The target is tRNA-dihydrouridine synthase from Bacillota.

Target sequence: MVELAQAVEAAGAQAIAVHGRTRTMLYSGVADWDTIRKVKAAVSIPVIANGDVFSGEAALQCQKRSGADLIMLGRGVFGDPWLFQEVAAALAGQATPPRPPLASRVDTAVEQFRLAEQDKGEHIACLEARKHFAWYLRGVPYSGYYKEKISHISTMADILDIAAGVKRDLR

Starting binder sequence: RDYFDGQENAILVELEPDDDPDVTRVRLYRLVDGVFRQVAAALVASDGTATPIPAEDRVLSYEDGILSLQ

In silico complex, binder last:
Amino acid sequence: MVELAQAVEAAGAQAIAVHGRTRTMLYSGVADWDTIRKVKAAVSIPVIANGDVFSGEAALQCQKRSGADLIMLGRGVFGDPWLFQEVAAALAGQATPPRPPLASRVDTAVEQFRLAEQDKGEHIACLEARKHFAWYLRGVPYSGYYKEKISHISTMADILDIAAGVKRDLR
Amino acid sequence: RDYFDGQENAILVELEPDDDPDVTRVRLYRLVDGVFRQVAAALVASDGTATPIPAEDRVLSYEDGILSLQ
Repeated sequence: MVELAQAVEAAGAQAIAVHGRTRTMLYSGVADWDTIRKVKAAVSIPVIANGDVFSGEAALQCQKRSGADLIMLGRGVFGDPWLFQEVAAALAGQATPPRPPLASRVDTAVEQFRLAEQDKGEHIACLEARKHFAWYLRGVPYSGYYKEKISHISTMADILDIAAGVKRDLR
Repeated sequence: RDYFDGQENAILVELEPDDDPDVTRVRLYRLVDGVFRQVAAALVASDGTATPIPAEDRVLSYEDGILSLQ
């Protein structure tokens, strides 16, 4: 990793982002901040740490342990756009606003899918919703029925029907 | 610190270790209109052999000193 980072710098990169986890690693282990720290020591361009950031506290630990210049938020923002605010506040030493209630979070998800429809068309937006809508329901009790319906989304009407049901039935 | 303020076409390279310890996934991004857009990707072996792979439809935004996947 370190030698590759040095070669990338020599080739003219202006910044390097380093993952502390492989694509298939589960959350059972600790991210490899030591590798990121070694890369930071070996190059002179900015180093960005990526991996295991799902809270403001995790971002502070990542910054402290990796020595990186910047933090990257990856898949943790999927279904949780409020993570950015939490991380930004934590890094600035400020209080984090609370996340909104489930009904409001569902409205945010629907808006994401409407924007995707505008940008990429209904078919692609619905394929994305099969993943992202499920991510919005992470940690929501008794959501299995709706997660099953989500897996079959094919129209924007399907998305709206599921959103109405979730807001009616779940908390 | 704003490391990319005033820079156009800045190049960011993302290094992701594979489950195979001899392989690293490398993603190349270019700064265009305030966001980093992926323009190339490869699997790089420990012997330096690079195998191109399709670039993903992946964009990174930069705000408040944080990069985030869009």

Nothing here was measured in an experiment: all structures and binding effects are computational predictions.

## Design 1

Is the binder with N9Q+E63D a predicted improvement over the starting design? No, it's on par. Binder position 9 only grazes target Q14 with either amide, and the shorter acid at 63 still rests against target F84. Both swaps preserve the chemistry and the contacts, and the starting design remains the running best.

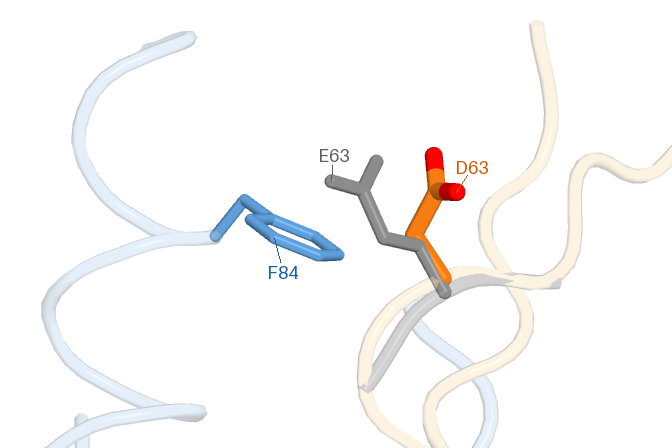
E63D beside target F84, with the old side chain in gray, the new one in orange and the target in blue. The close-ups each come from a single predicted structure, whose polar contacts are dashed; some don't hold up in repeat predictions, and the text doesn't count them.

## Design 2

Is Y3D+E14D predicted to bind more tightly than the running best? No, far less tightly. The binder's loop residue Y3 lies against target P46, D69 and L70, whereas a small, charged aspartate finds no lasting contact. Binder D14 keeps the glutamate's contacts with target A17 and H19, including the hydrogen bond to the histidine, so the lost tyrosine is the likelier cause.

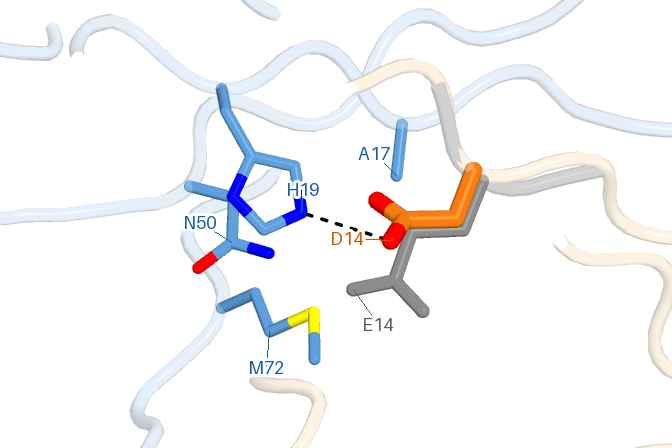
E14D with target A17, H19, N50 and M72.

## Design 3

Where does P17M+I66G land relative to the running best? Far below it, with no reliably modelled complex. Before the swaps, binder P17 meets target M1, H19 and T22, and binder I66 sits in a hydrophobic patch of target L73, F84, V87, A88 and L91. Glycine has no side chain to fill that patch, and both swaps make the backbone more flexible, so either could be responsible.

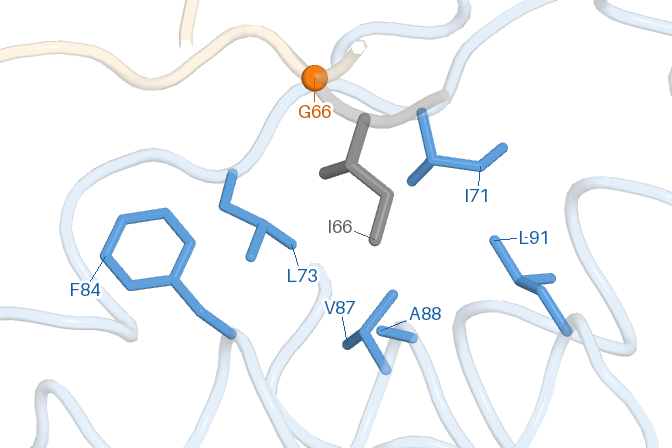
I66G among target L73, F84, V87, A88 and L91.

## Design 4

Does L60W+S68Q improve on the running best in predicted binding? Yes, it's an improvement. On the binder's fifth strand, L60 reaches only target M72, while the broad tryptophan ring also covers target L73 and G74. On the sixth strand, S68 just brushes target L73 and F84, while the longer glutamine settles against target V77 and F84.

Binder L12 also gains contact with target I16. Fuller coverage plausibly explains the gain, though this design cannot separate the two swaps. Both are carried forward.

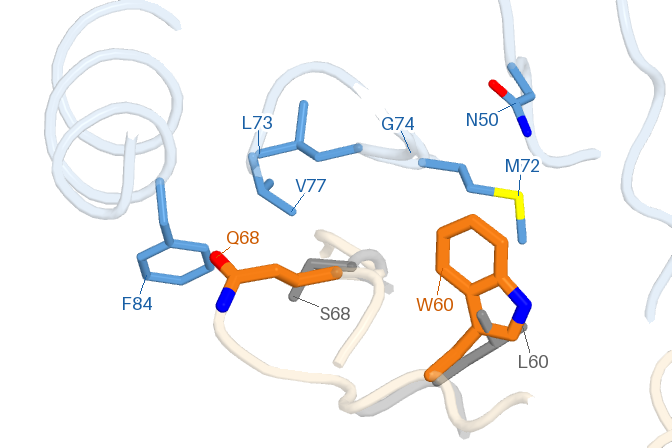
L60W+S68Q with target M72, L73, G74, V77 and F84.

## Design 5

Should we expect Y62I+L67Y to bind more tightly than the running best? No, the prediction is far weaker binding, with no dependable placement of the binder. In the running best, binder Y62 leans on target L70. Binder L67 fits against target I48 and M72 while its backbone hydrogen-bonds to target I71 and L73. A bulky tyrosine at 67 might disrupt this strand pairing, but losing the ring at 62 may also matter.

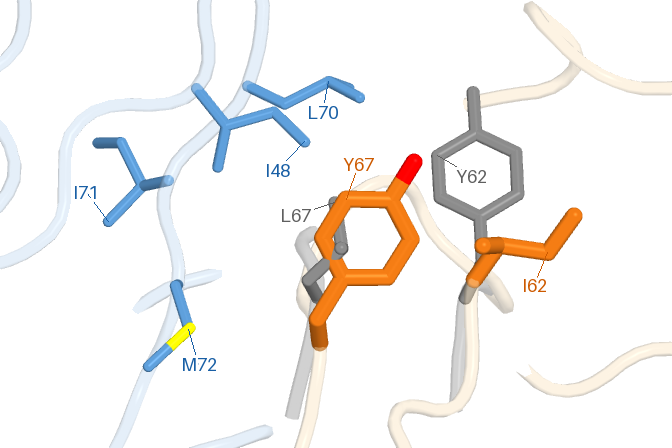
Y62I+L67Y with target I48, L70, I71 and M72.

## Design 6

Where do the predictions put L12M+E63R relative to the running best? Above it. Binder M12 keeps the leucine's contacts with target A15 and I48 and trades target I16 for M72, perhaps because its flexible, unbranched chain follows this hydrophobic surface more easily. Binder position 63 touches target F84 whichever charge it carries, and binder I11 loses contact with target A13. Neither swap can be credited alone, and both join the running best.

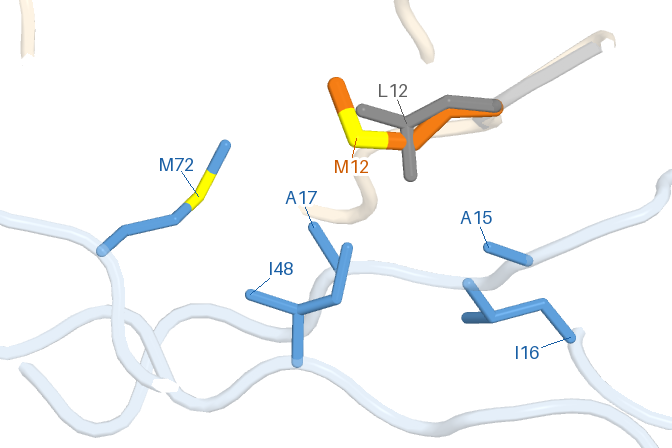
L12M with target A15, I16, I48 and M72.

## Design 7

Is F4W+R27L a computed improvement over the running best? No, it's on par, and neither swap is kept. Binder W4 covers target A15 and L70 just as F4 does, suggesting that either aromatic ring serves. Binder R27 only skims target H19, so little seems lost when leucine makes no regular contact.

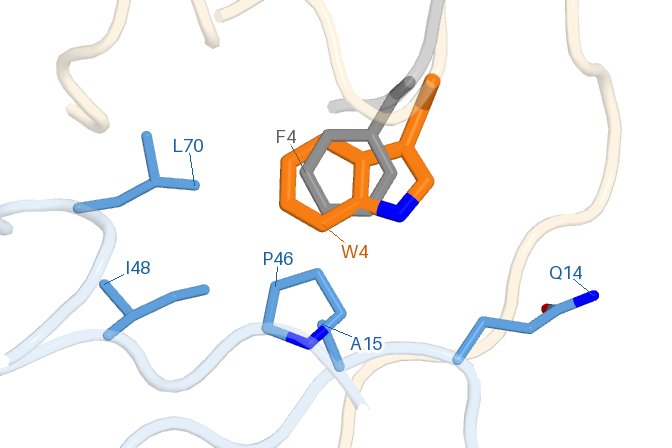
F4W with target Q14, A15, P46, I48 and L70.

## Design 8

Does E14K+E16D bind more tightly than the running best in the model? No, about as tightly, so the running best stands. Binder K14 stays against target A17, gives up the glutamate's hydrogen bond to target H19, and instead bonds to target N50 and touches M72. Meanwhile, binder D16 adds a hydrogen bond to target H19, which E16 merely contacts. These polar contacts appear able to rearrange at little cost.

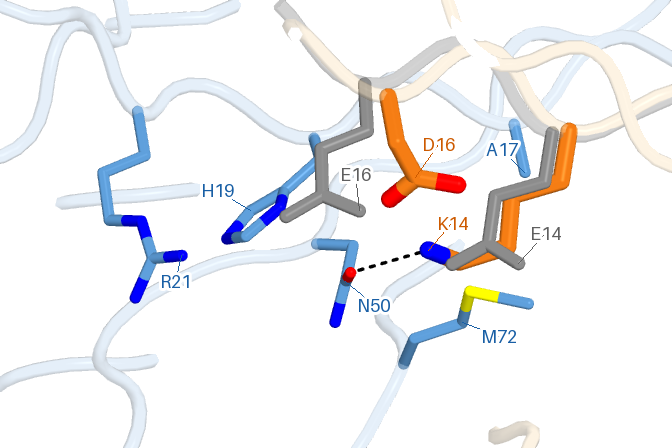
E14K+E16D with target A17, H19, N50 and M72.

## Design 9

Where does M12D+Q68E fall relative to the running best? Far below it in the predictions. Binder D12 retains target A15 but loses I48 and M72, and binder W60 slips off target L73. Binder E68 keeps the glutamine's contacts with target V77 and F84. The probable problem is position 12, where a short, charged side chain would have to shed water to face a hydrophobic surface.

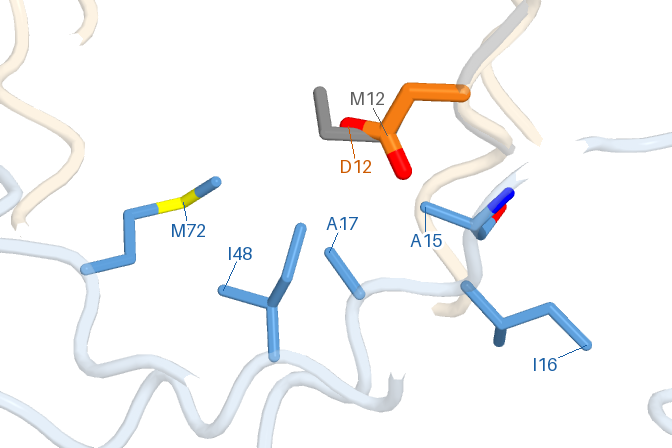
M12D with target A15, I48 and M72.

## Design 10

Is Q7R+Q68S predicted to improve on the running best? No, it's level, and is set aside. Binder position 7 hardly reaches target Q14 with either residue. Returning to serine at 68 leaves only glancing contact with target L73, V77 and F84. Since that costs nothing evident, L60W may have been the more useful swap in design 4.

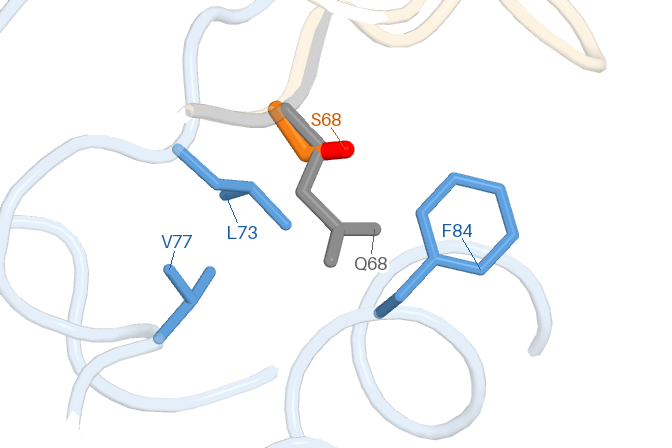
Q68S with target L73, V77 and F84.

## Design 11

Is E14D+L15F expected to hold the target more tightly than the running best does? No, just as tightly, so nothing is carried forward. Binder D14 again preserves the glutamate's contacts. Binder F15 keeps the leucine's backbone bonds to target A17 and H19 and its contacts with target M1, L4, A5 and I16, and adds V8.

Elsewhere, binder I11 regains target A13, but binder Y3 loses a hydrogen bond to target D69 and binder T24 leaves target M1. The gains and losses may cancel.

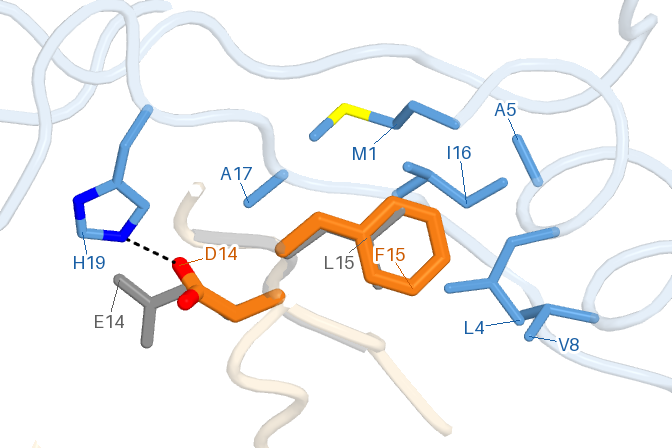
E14D+L15F with target M1, L4, A5, V8, I16, A17 and H19.

## Design 12

Where does A10R+L69Y stand against the running best? Its predicted binding falls below it. Binder R10 makes fuller contact with target Q14 than alanine does, and binder V13 picks up target A13. Binder Y69, like the leucine, lies against target G74 and F78 and keeps its backbone bond to target L73. The contacts do not explain this decline.

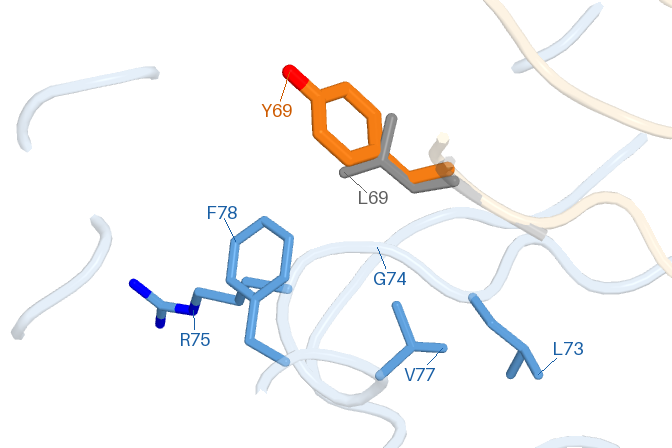
L69Y with target L73, G74 and F78.

## Design 13

Is W60L+L69E an improvement over the running best? No, it's a predicted step backward. Leucine at binder position 60 keeps target M72 but gives up L73 and G74. Binder M12 also loses target M72, and binder Q68 loses target F84. Binder E69 retains the leucine's contacts, though it puts a charge beside target F78. The missing ring, the added charge or both could account for the drop.

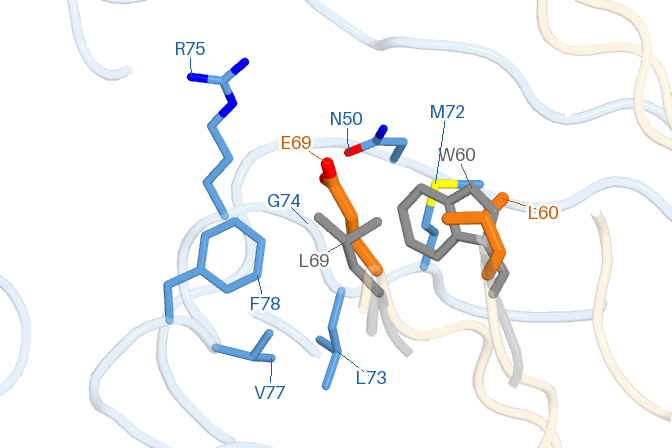
W60L+L69E with target M72, L73, G74 and F78.

## Design 14

Is Y62N+L69M modelled to bind more tightly than the running best? No, less tightly. The small, polar binder N62 scarcely reaches target L70, where the tyrosine rests, while binder M69 keeps the leucine's contacts. Binder F4 also loses target L70, and binder Y3 its hydrogen bond to target D69. Those losses seem to outweigh new contacts from binder A10 and I11 to target Q14 and A13, although the methionine may contribute.

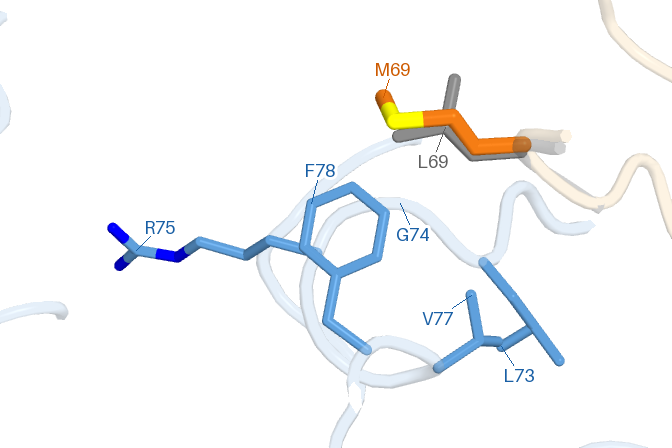
L69M with target L73, G74 and F78.

## Design 15

Where does F4P+R63V land relative to the running best? Far below it, by prediction. Proline in the binder's loop loses the phenylalanine's hold on target A15 and L70, while binder V63 still touches target F84. Binder Y3 also loses its bond to target D69, and binder M12 its contact with target M72. Removing the aromatic ring or constraining the loop could explain this.

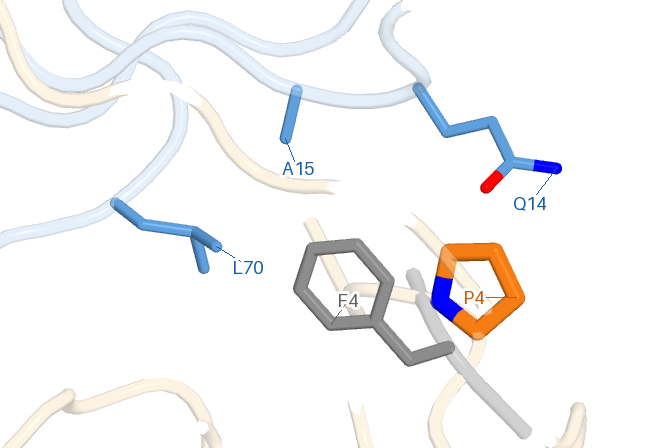
F4P with target Q14, A15 and L70.

## Design 16

Does F4I+R63V improve predicted binding over the running best? No, it's a large step backward. Binder I4 is hydrophobic, yet it only brushes target Q14 and A15 and misses L70. Binder Y3 again loses its bond to target D69, and binder I66 loses target V87.

Taken with the tolerated tryptophan, this suggests that position 4 needs an aromatic ring. However, this design and the previous one share R63V, which cannot be cleared even though it keeps contact with target F84.

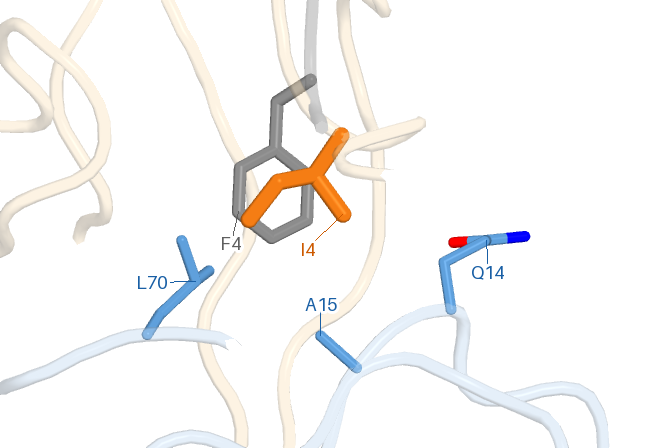
F4I with target Q14, A15 and L70.

## Design 17

Is Q7V+V39L predicted to bind more tightly than the running best? Yes, more tightly, and both swaps are kept. Valine at binder loop position 7 drops the glutamine's faint contact with target Q14, and position 39, on the binder's third strand, has no persistent target contact before or after. Binder I11 regains target A13. The swapped residues' contacts do not explain the gain, which might come indirectly through the binder's own fold.

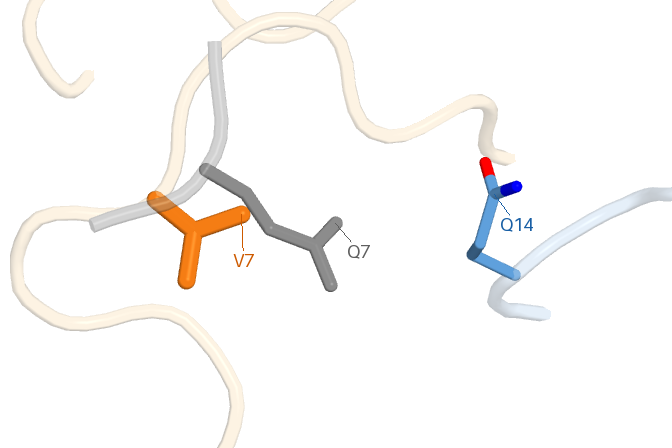
Q7V near target Q14.

## What this target wants

The best design overall carries Q7V+L12M+V39L+L60W+E63R+S68Q and is predicted to bind far better than the start, with a confidently modelled interface.

Its sequence is: RDYFDGVENAIMVELEPDDDPDVTRVRLYRLVDGVFRQLAAALVASDGTATPIPAEDRVWSYRDGILQLQ

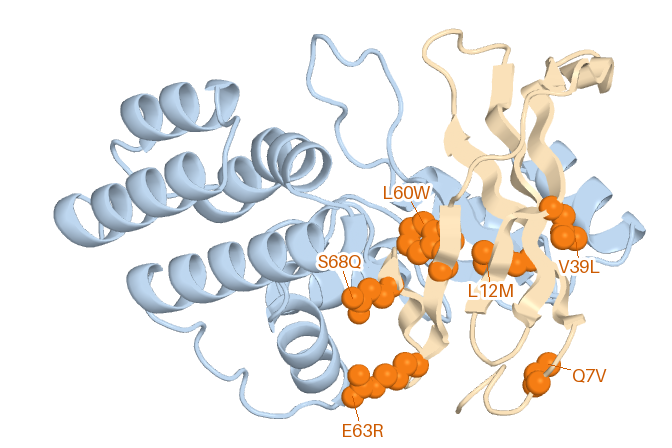
The whole final complex, with the target in pale blue, the binder in pale orange and side chains that differ from the start as orange spheres.

The predictions favor a binder that pairs backbone to backbone with two target strands. Binder I11, V13 and L15 bond along target Q14 to H19, and binder L67 and L69 bond to target I71 and L73.

Around that framework, they favor hydrophobic side chains with enough reach. Binder M12 spans target A15, I48 and M72, binder W60 covers target M72 to G74, and binder I66 fills the patch around target F84. Aromatic rings at binder positions 3, 4 and 62 gather around target L70. Position 4 accepts phenylalanine or tryptophan, position 15 accepts leucine or phenylalanine, and positions 14, 16 and 68 tolerate some polar alternatives. Binder V7, L39 and R63 belong to improved designs, but their separate contributions are unknown.

Since the swaps come in pairs, the warnings are inferences too. The predictions argue against aspartate at binder positions 3 or 12, losing the rings at 4, 60 or 62, replacing the leucines at 67 or 69, and removing P17 together with the side chain at 66.